# Fitting a helical minibinder to an SRPBCC family protein

This site on an SRPBCC family protein from an unclassified Cyclobacterium poses a mixed chemical problem. Its strands present backbone groups that need hydrogen-bond partners, while the neighbouring helices expose aromatic and aliphatic side chains among charged ones. A binder has to cover the greasy surface without stranding polar groups away from water.

Target sequence: MYSIEQINYIKAPAATIYKALTTAEGLGQVWTRKLEVKPELGFVNVFDFDEGYLTKMEVTDLQANTLVSWKCVASDQEWVGTGISFELSEEEKATTVLLKHHDWRELTDYYRWCSYNWAMFLFRLKKYTESLN

Starting minibinder, 94 residues: DEKKEKRKKILKEMLEFFKEKGMFDEQEQEDFEDMIDDGDDDESDFLLFLQMFSQFAHSNNDEDFYDYFENFEGYFDLLSDKFKELLKKLFKKK

This is the structural model for those sequences.
């Protein structure tokens, strides 16, 4: 099993970043506008990237301002069964965000493409959340 | 300060490299350039691009990417000790 792992240093409170990662407004700014999201354990978040299928992510863990975890229950076949987590570690004026997209079965071209797209996600997250201060 | 200017220059060169490889379109490049130009802390942007570049180099096993990888240690010297330690957390496997 393989993992995409990236770390970012965002000059925003953990609460701001947590809210961005758990609400339709935040994820709508950072990922896709076509979504249904609730910060509830067991809720299945739905994202539409206009690819002919929906991406459905079950919320598996929520720790206020420190952890958001999802499990992919529907998407491209390579995504199904993978998990995504965001770990937030707040400092005085910034938060470290550790992203993991884990339990990939193979190191494919799509895996590599998703690695780049996760970096894009983190740039957009940083830009969005820093603008709210 | 001398390191800050070097980091910004390298960031723009990396953006051009990724664009030439077809990793993103003109709108995405404009978004990235705005992020770099508007940011007061280019070190964290540099950290993200180093991670993207390292993942790209690791994934492609190409001589052009190995040439970039060999220069990569010099790019890490442009990071503060704090940001070097952040990257080390990603590579806890020895």
């Amino acid at each position: 099993m393989y993992s995409i792992e990236q770390i970012n240093y965002i000059k925003a409170p953990a609460a701001t970043i947590y809210k961005a990662l758990t609400t339709a407004e935040g994820l709508g700014q950072v990922w896709t506008r076509k979504l249904e999201v609730k910060p509830e354990l067991g809720f299945v978040n739905v994202f539409d990237f206009d690819e002919g299928y929906l991406t459905k992510m079950e919320v598996t863990d929520l720790q206020a301002n420190t952890l958001v975890s999802w499990k992919c229950v529907a998407s491209d076949q390579e995504w199904v069964g993978t998990g995504i987590s965001f770990e937030l570690s707040e400092e005085e004026k910034a938060t470290t965000v550790l992203l993991k997209h884990h339990d990939w079965r193979e190191l494919t071209d799509y895996y590599r493409w998703c690695s780049y797209n996760w970096a894009m996600f983190l740039f957009r997250l940083k830009k969005y959340t820093e603008s709210l201060n | 300060d001398e390191k800050k200017e070097k980091r910004k220059k390298i960031l723009k060169e990396m953006l051009e490299f990724f664009k030439e490889k077809g990793m993103f379109d003109e709108q995405e490049q404009e978004d990235f350039e705005d992020m770099i130009d508007d940011g007061d802390d280019d070190e964290s942007d540099f950290l993200l691009f180093l991670q993207m570049f390292s993942q790209f180099a690791h994934s492609n096993n190409d001589e052009d990417f190995y040439d970039y990888f060999e220069n990569f240690e010099g790019y890490f010297d442009l990071l503060s000790d704090k940001f070097k330690e952040l990257l080390k957390k990603l590579f806890k496997k020895k």

Nothing here has been measured: all structures and effects on binding are computed predictions. Each design is made from, and compared with, the best so far, called the parent.

## L90K

With L90K, predicted affinity falls. Leu90, on binder helix 5, rests against the target's Glu5, so a lysine might seem to offer a salt bridge, but the variant cannot be placed reliably on the target. The position may prefer a nonpolar side chain, though there are no new contacts to confirm it. The starting design remains the parent.

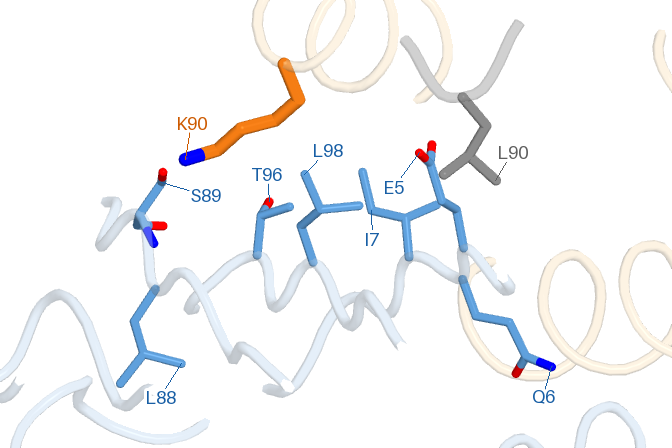
L90K laid onto the parent's pose near target Glu5, Ile7 and Leu98, with the old side chain gray, the new one orange and target residues blue. Here and below, any dashes link polar atoms that lie close in one sampled model; the text follows the consensus of the predictions, so the two can differ.

## H58K

H58K outperforms the parent in silico and is carried forward. Neither histidine nor lysine at this helix 3 position holds a lasting contact with the target. Elsewhere, binder Ser44 gains hydrogen bonds to the target's Asn8 and Tyr9 backbone, and binder Met35 meets target Met120. Binder Met23 leaves target Trp113 and Tyr116, and binder Phe32 leaves target Phe123. The benefit is presumably indirect, perhaps a shift in how the binder sits.

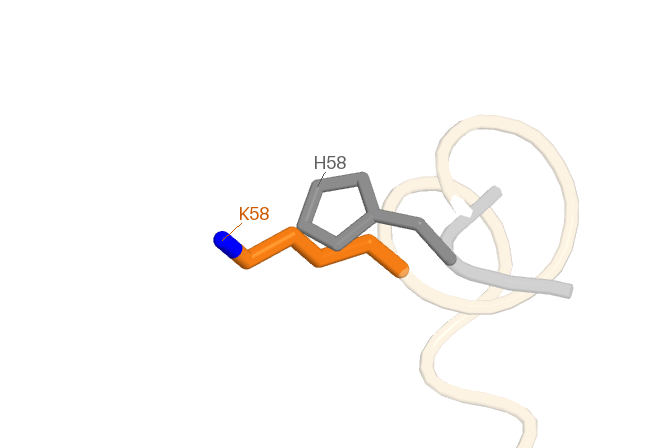
H58K, with no target residue near enough to draw.

## L48K, K82E and F83L

Together, L48K, K82E and F83L lower predicted affinity sharply and are dropped. In the parent, Leu48 on helix 3 nestles among target Gln6, Ala119 and Leu122. On helix 5, Lys82 and Phe83 lie against target Tyr9, and the lysine pairs with target Glu91. The variant has no dependable pose. Burying a charge, turning a salt bridge into a repulsion and removing a ring could each hurt, but their effects cannot be separated.

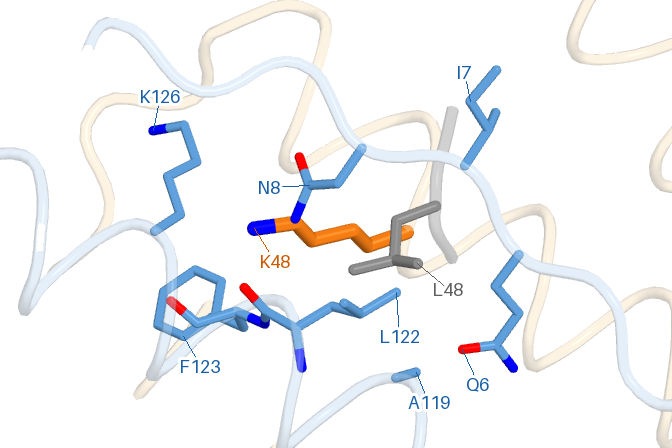
L48K laid onto the parent's pose, among target Gln6, Ala119, Leu122 and Phe123.

## F24I, L47V and L79F

The design carrying F24I, L47V and L79F is far inferior by the score, so the parent stays. The binder's loop residue Phe24 originally touches target Tyr116, and Leu47 on helix 3 touches target Ile7, while Leu79, in a binder loop, has no persistent partner. No trustworthy arrangement emerges for the new complex, and the loss cannot be assigned to one mutation.

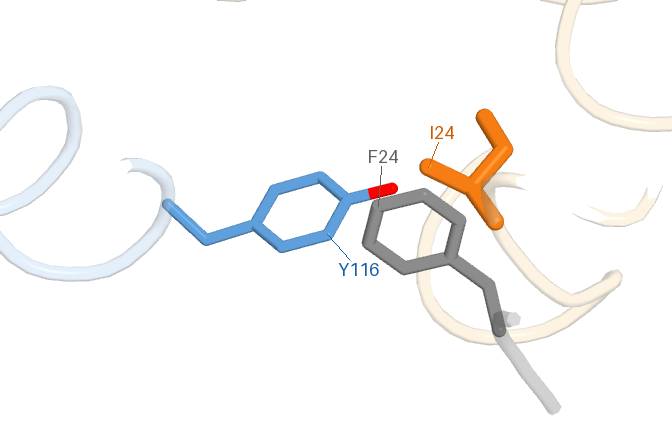
F24I beside target Tyr116.

## L47I

L47I alone produces a large decrease in predicted affinity and is discarded. The parent's leucine leans from helix 3 onto target Ile7; with its isomer, the binder's placement becomes uncertain. Moving a methyl branch changes shape while preserving hydrophobicity, and the contacts do not explain so large a penalty.

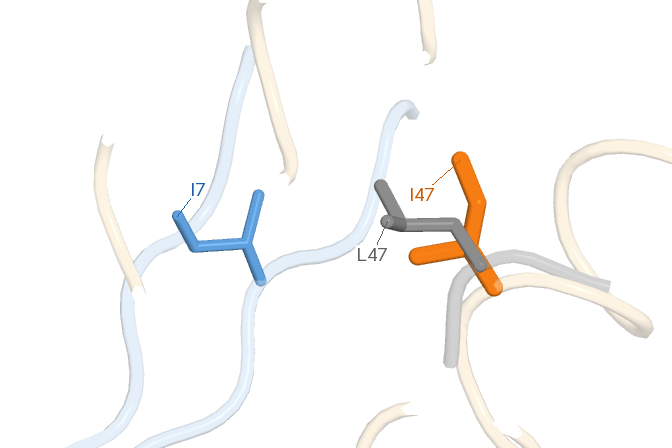
L47I beside target Ile7.

## E28Q, D31E and F56I

Predicted affinity rises with E28Q, D31E and F56I, and this design becomes the parent. On binder helix 2, Glu28 lies against target Trp113, whereas Gln28 lies against target Tyr116 and makes a backbone hydrogen bond to it. Binder Asp31 has no regular partner, but Glu31, a methylene longer, hydrogen-bonds to the same tyrosine.

On helix 3, Ile56 keeps the phenylalanine's contact with target Arg112 and trades Tyr116 for Ser115. Binder Ser59 adds a hydrogen bond to that arginine, while binder Leu48 and Gln55 lose target Gln6 and Ser115, respectively. Tyrosine offers both a ring and a hydroxyl, and helix 2 may now use them better, though no mutation can be credited alone.

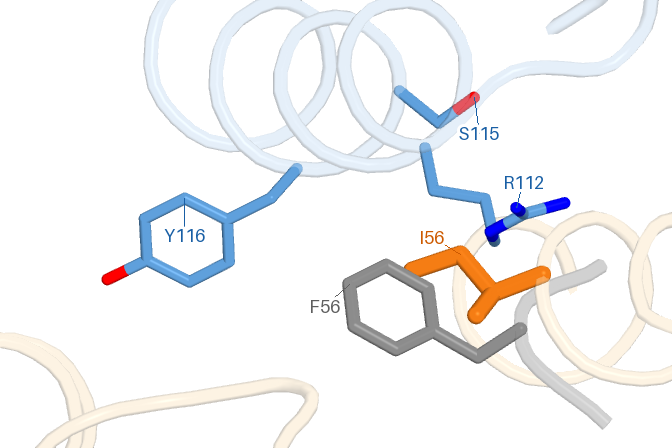
F56I with target Arg112, Ser115 and Tyr116.

## F24Y, D41E and F49Y

The combination of F24Y, D41E and F49Y underperforms badly in silico and is not kept. In the binder's loops, Tyr24 retains target Tyr116 and adds Trp113, while Glu41 loses the aspartate's salt bridge to target Lys11. On helix 3, Phe49 covers target Ala119, Met120 and Phe123, but Tyr49 reaches only Met120. New salt bridges, from binder Glu31 and Asp42 to target Arg124 and Lys126 respectively, do not compensate. A ring lengthened by a hydroxyl may fit poorly against the target helix, although the other mutations could be responsible.

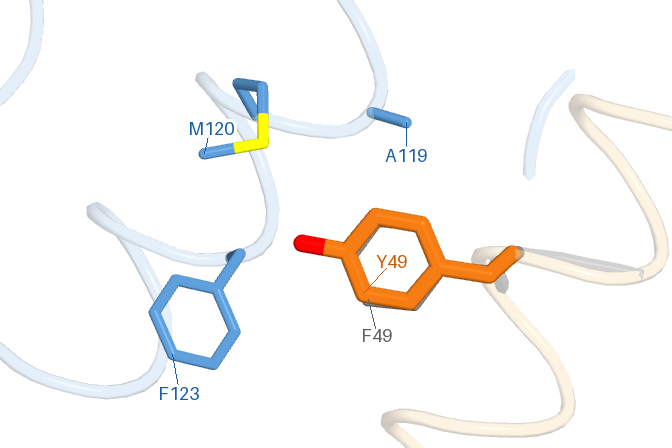
F49Y facing target Ala119, Met120 and Phe123.

## F49S

F49S increases predicted affinity and joins the parent. In place of the ring's broad contact with target Ala119, Met120 and Phe123, serine only grazes Phe123. Binder Leu48 regains target Gln6, and binder Leu90 leaves target Glu5. Giving up hydrophobic contact is usually costly, so my inference is that less bulk here lets helix 3 settle more comfortably.

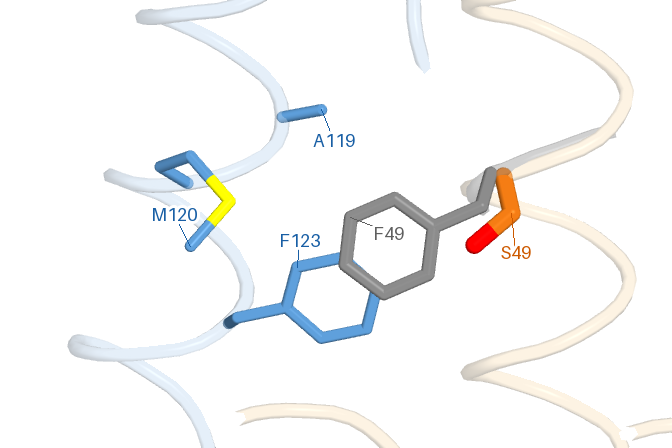
F49S facing target Ala119, Met120 and Phe123.

## F32L, L48A and Q51E

With F32L, L48A and Q51E, predicted affinity falls steeply, and the parent stands. Leu32 on helix 2 still touches target Tyr116. On helix 3, Ala48 keeps target Phe123 and meets Asn8, but gives up Gln6, Ala119 and Leu122. Binder Glu51 stays against target Ile7, yet loses Gln6 and the hydrogen bond to the Ile7 backbone. Binder Ser44 also loses its hydrogen bonds, although salt bridges form elsewhere.

Alanine cannot fill a leucine's space, and a carboxylate cannot donate a hydrogen bond as an amide does. Either could contribute, but neither is isolated here.

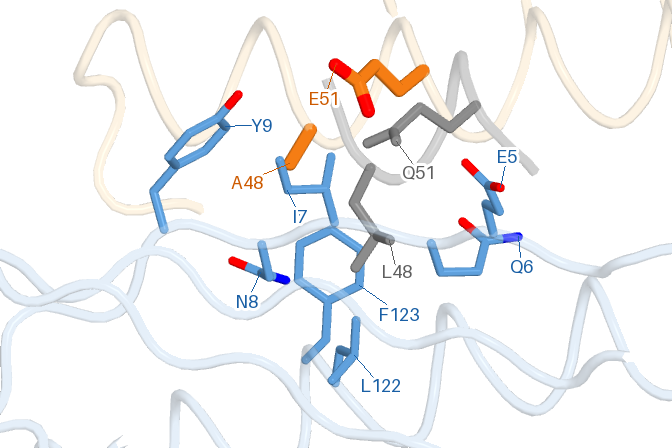
L48A and Q51E near target Gln6, Ile7, Asn8, Leu122 and Phe123.

## Q55Y

Q55Y is inferior by the score and is set aside. Gln55 on helix 3 touches target Ile4 and hydrogen-bonds to Gln6 and the Glu5 backbone. Tyrosine preserves the Ile4 contact and the backbone bond, and leans on Glu5, but loses the bond to Gln6. Binder Glu31 and Ile56 also release target Tyr116 and Ser115, respectively. A slim amide seems better suited to this polar stretch of strand than a bulky ring.

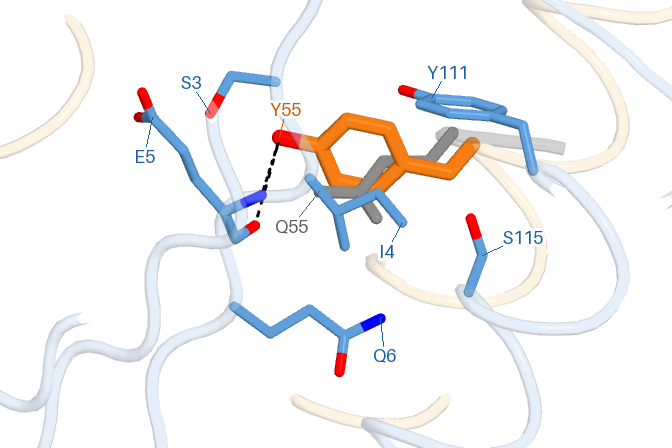
Q55Y alongside target Ile4, Glu5 and Gln6.

## L47V

L47V on its own leaves predicted affinity about the same, and leucine is retained. The shorter valine on helix 3 no longer reaches target Ile7 consistently. Binder Leu90 also loses that isoleucine, and binder Ser59 loses its backbone hydrogen bond to target Arg112. Valine's tolerance argues against beta-branching alone as the problem with L47I. It also suggests that the earlier loss with F24I, L47V and L79F involves the other mutations.

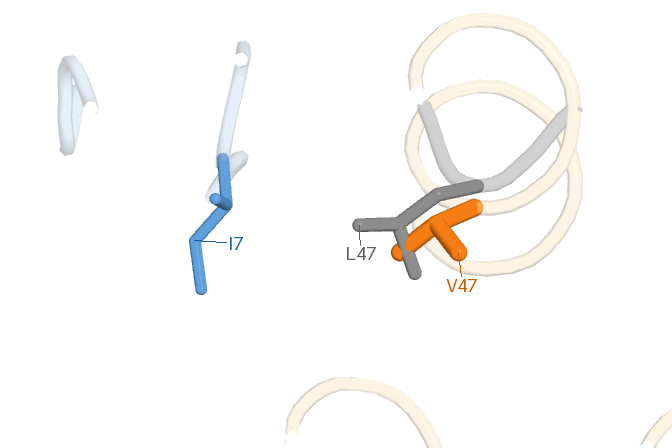
L47V beside target Ile7.

## D41F

D41F performs on a par with the parent in silico and is not adopted. In this background, neither side chain engages the target from its binder loop. Binder Asp45 gains a salt bridge to target Lys126, while binder Ile56 slips off target Ser115. With no surface to cover, the ring apparently has little to offer.

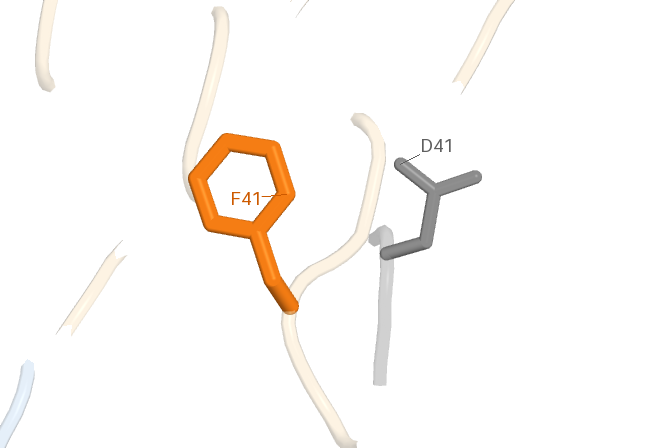
D41F, with no target residue near enough to draw.

## L86M

Predicted affinity is essentially unchanged by L86M, so the parent keeps leucine. This helix 5 residue switches from target Ile7 to Tyr9, and binder Asp41 picks up a salt bridge to target Lys126. The flexible methionine appears to exchange one nonpolar contact for another of similar worth.

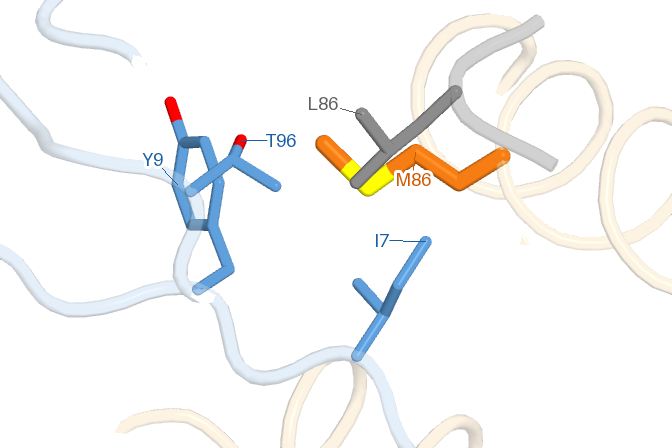
L86M near target Ile7, Tyr9 and Thr96.

## L48Y

L48Y decreases predicted affinity and is left behind. Like leucine, the tyrosine on helix 3 contacts target Ala119, Leu122 and Phe123, but it swaps Gln6 for Asn8. Its neighbours adjust: binder Asp45 leaves target Phe123, binder Met52 replaces Ile56 against target Ser115, and binder Gln51 gains a hydrogen bond to the target's Glu5 backbone. The space between target strand and helix probably fits leucine better than a larger, rigid ring with a polar tip.

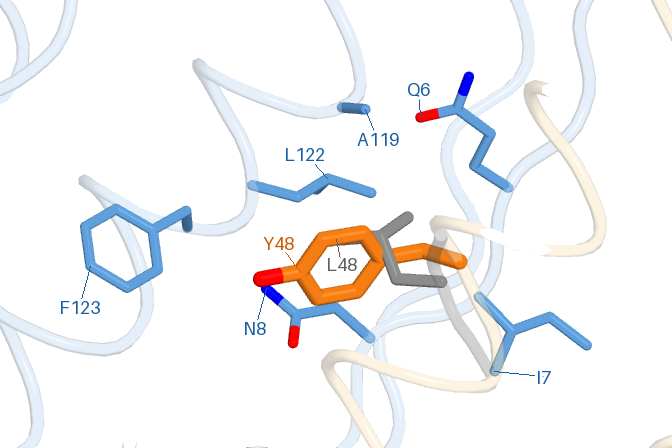
L48Y among target Asn8, Ala119, Leu122 and Phe123.

## E31Y

E31Y is level with the parent by the score, and glutamate stays. Instead of hydrogen-bonding to target Tyr116, the new helix 2 side chain lies on Met120 and hydrogen-bonds to Arg124. Binder Phe32 moves from target Tyr116 to Met120, which binder Met35 vacates. The gains and losses seem to cancel.

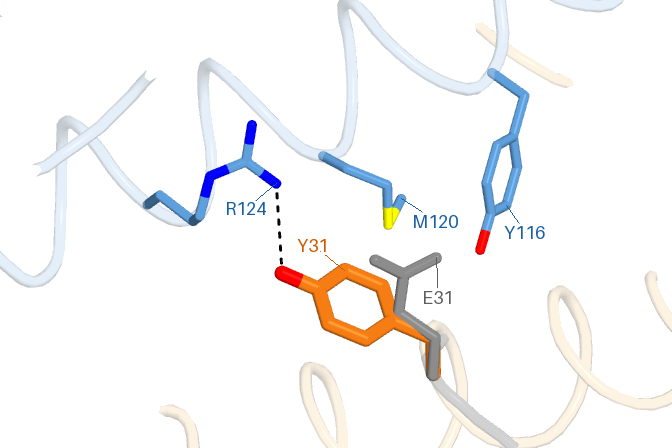
E31Y with target Tyr116, Met120 and Arg124.

## K82M

With K82M, predicted affinity holds about steady, and the parent is unchanged. Methionine on helix 5 preserves the contact with target Tyr9 but cannot form the lysine's salt bridge to Glu91. That ion pair may be worth little, as is common where water competes for the charges.

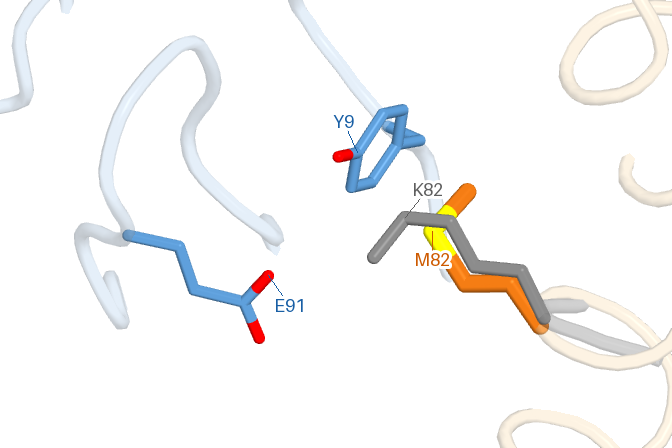
K82M beside target Tyr9 and Glu91.

## E31M, M52T and S59E

The design with E31M, M52T and S59E underperforms by a wide margin in silico and is rejected. In the parent, Glu31 on helix 2 hydrogen-bonds to target Tyr116, and Met52 on helix 3 covers target Tyr116 and Ala119. Further along that helix, Ser59 tucks against target Leu107 and Tyr111 while hydrogen-bonding to Arg112. The variant's binding mode is unresolved. Threonine may be too short, or glutamate too large despite the nearby arginine, and methionine lacks the old hydrogen-bonding carboxylate; the cause remains open.

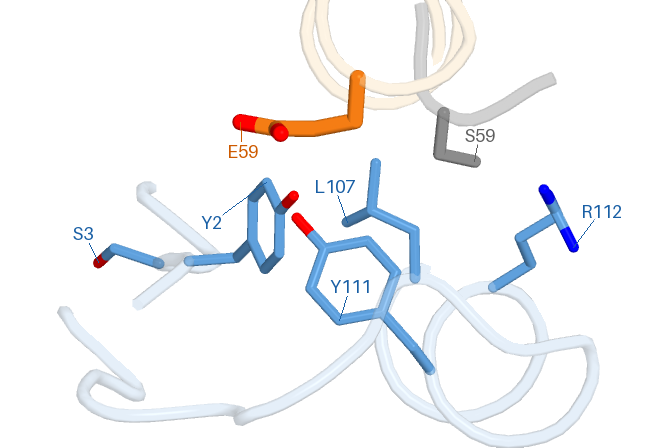
S59E near target Leu107, Tyr111 and Arg112.

## The final design and what the target asks for

The best design is the one produced by F49S, which also carries H58K, E28Q, D31E and F56I. Its predicted affinity is far above that of the start, and its interface is modelled with confidence.

Final sequence: DEKKEKRKKILKEMLEFFKEKGMFDEQQQEEFEDMIDDGDDDESDFLLSLQMFSQIAKSNNDEDFYDYFENFEGYFDLLSDKFKELLKKLFKKK

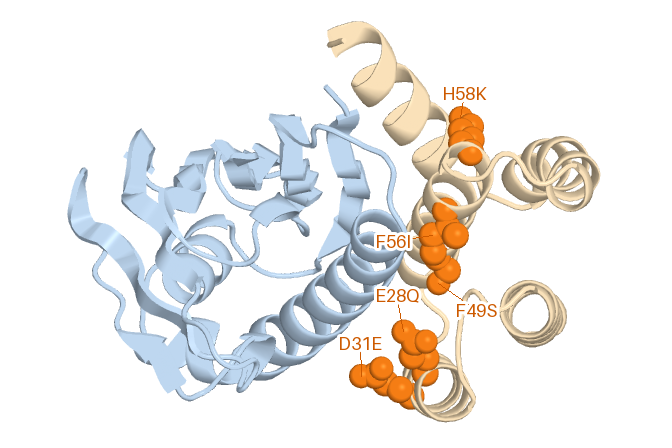
The whole final complex, with the target pale blue, the binder pale orange and side chains that differ from the start as orange spheres.

The predictions favor a binder whose helix 3 spans the target's strand and helix. Toward the strand, binder Ser44, Gln51 and Gln55 supply neutral hydrogen-bonding groups for the backbone of target Tyr9, Ile7 and Glu5. Toward the helix, aliphatic Leu48, Met52 and Ile56 cover the target surface from Arg112 to Phe123. Small side chains complete this face, with serine preferred to phenylalanine at binder position 49, and binder Ser59 fitting beside target Arg112.

On one flank, binder Phe24, Gln28, Glu31 and Phe32 surround target Tyr116 with rings and hydrogen-bond partners. On the other, binder Phe83, Leu86 and Leu90 give nonpolar cover to target Tyr9 and Ile7. Lysine is favored over histidine at binder position 58 without a direct contact, and positions 31, 41, 82 and 86 allow some latitude.

The predictions argue against tyrosine at binder positions 48 and 55, isoleucine at 47 and lysine at 90. Less certainly, since they come only in combinations, they disfavor lysine or alanine at 48, tyrosine at 49, threonine at 52 and glutamate at 51 or 59. Overall, they favor well-sized side chains and hydrogen bonds along the strand over extra bulk or peripheral salt bridges.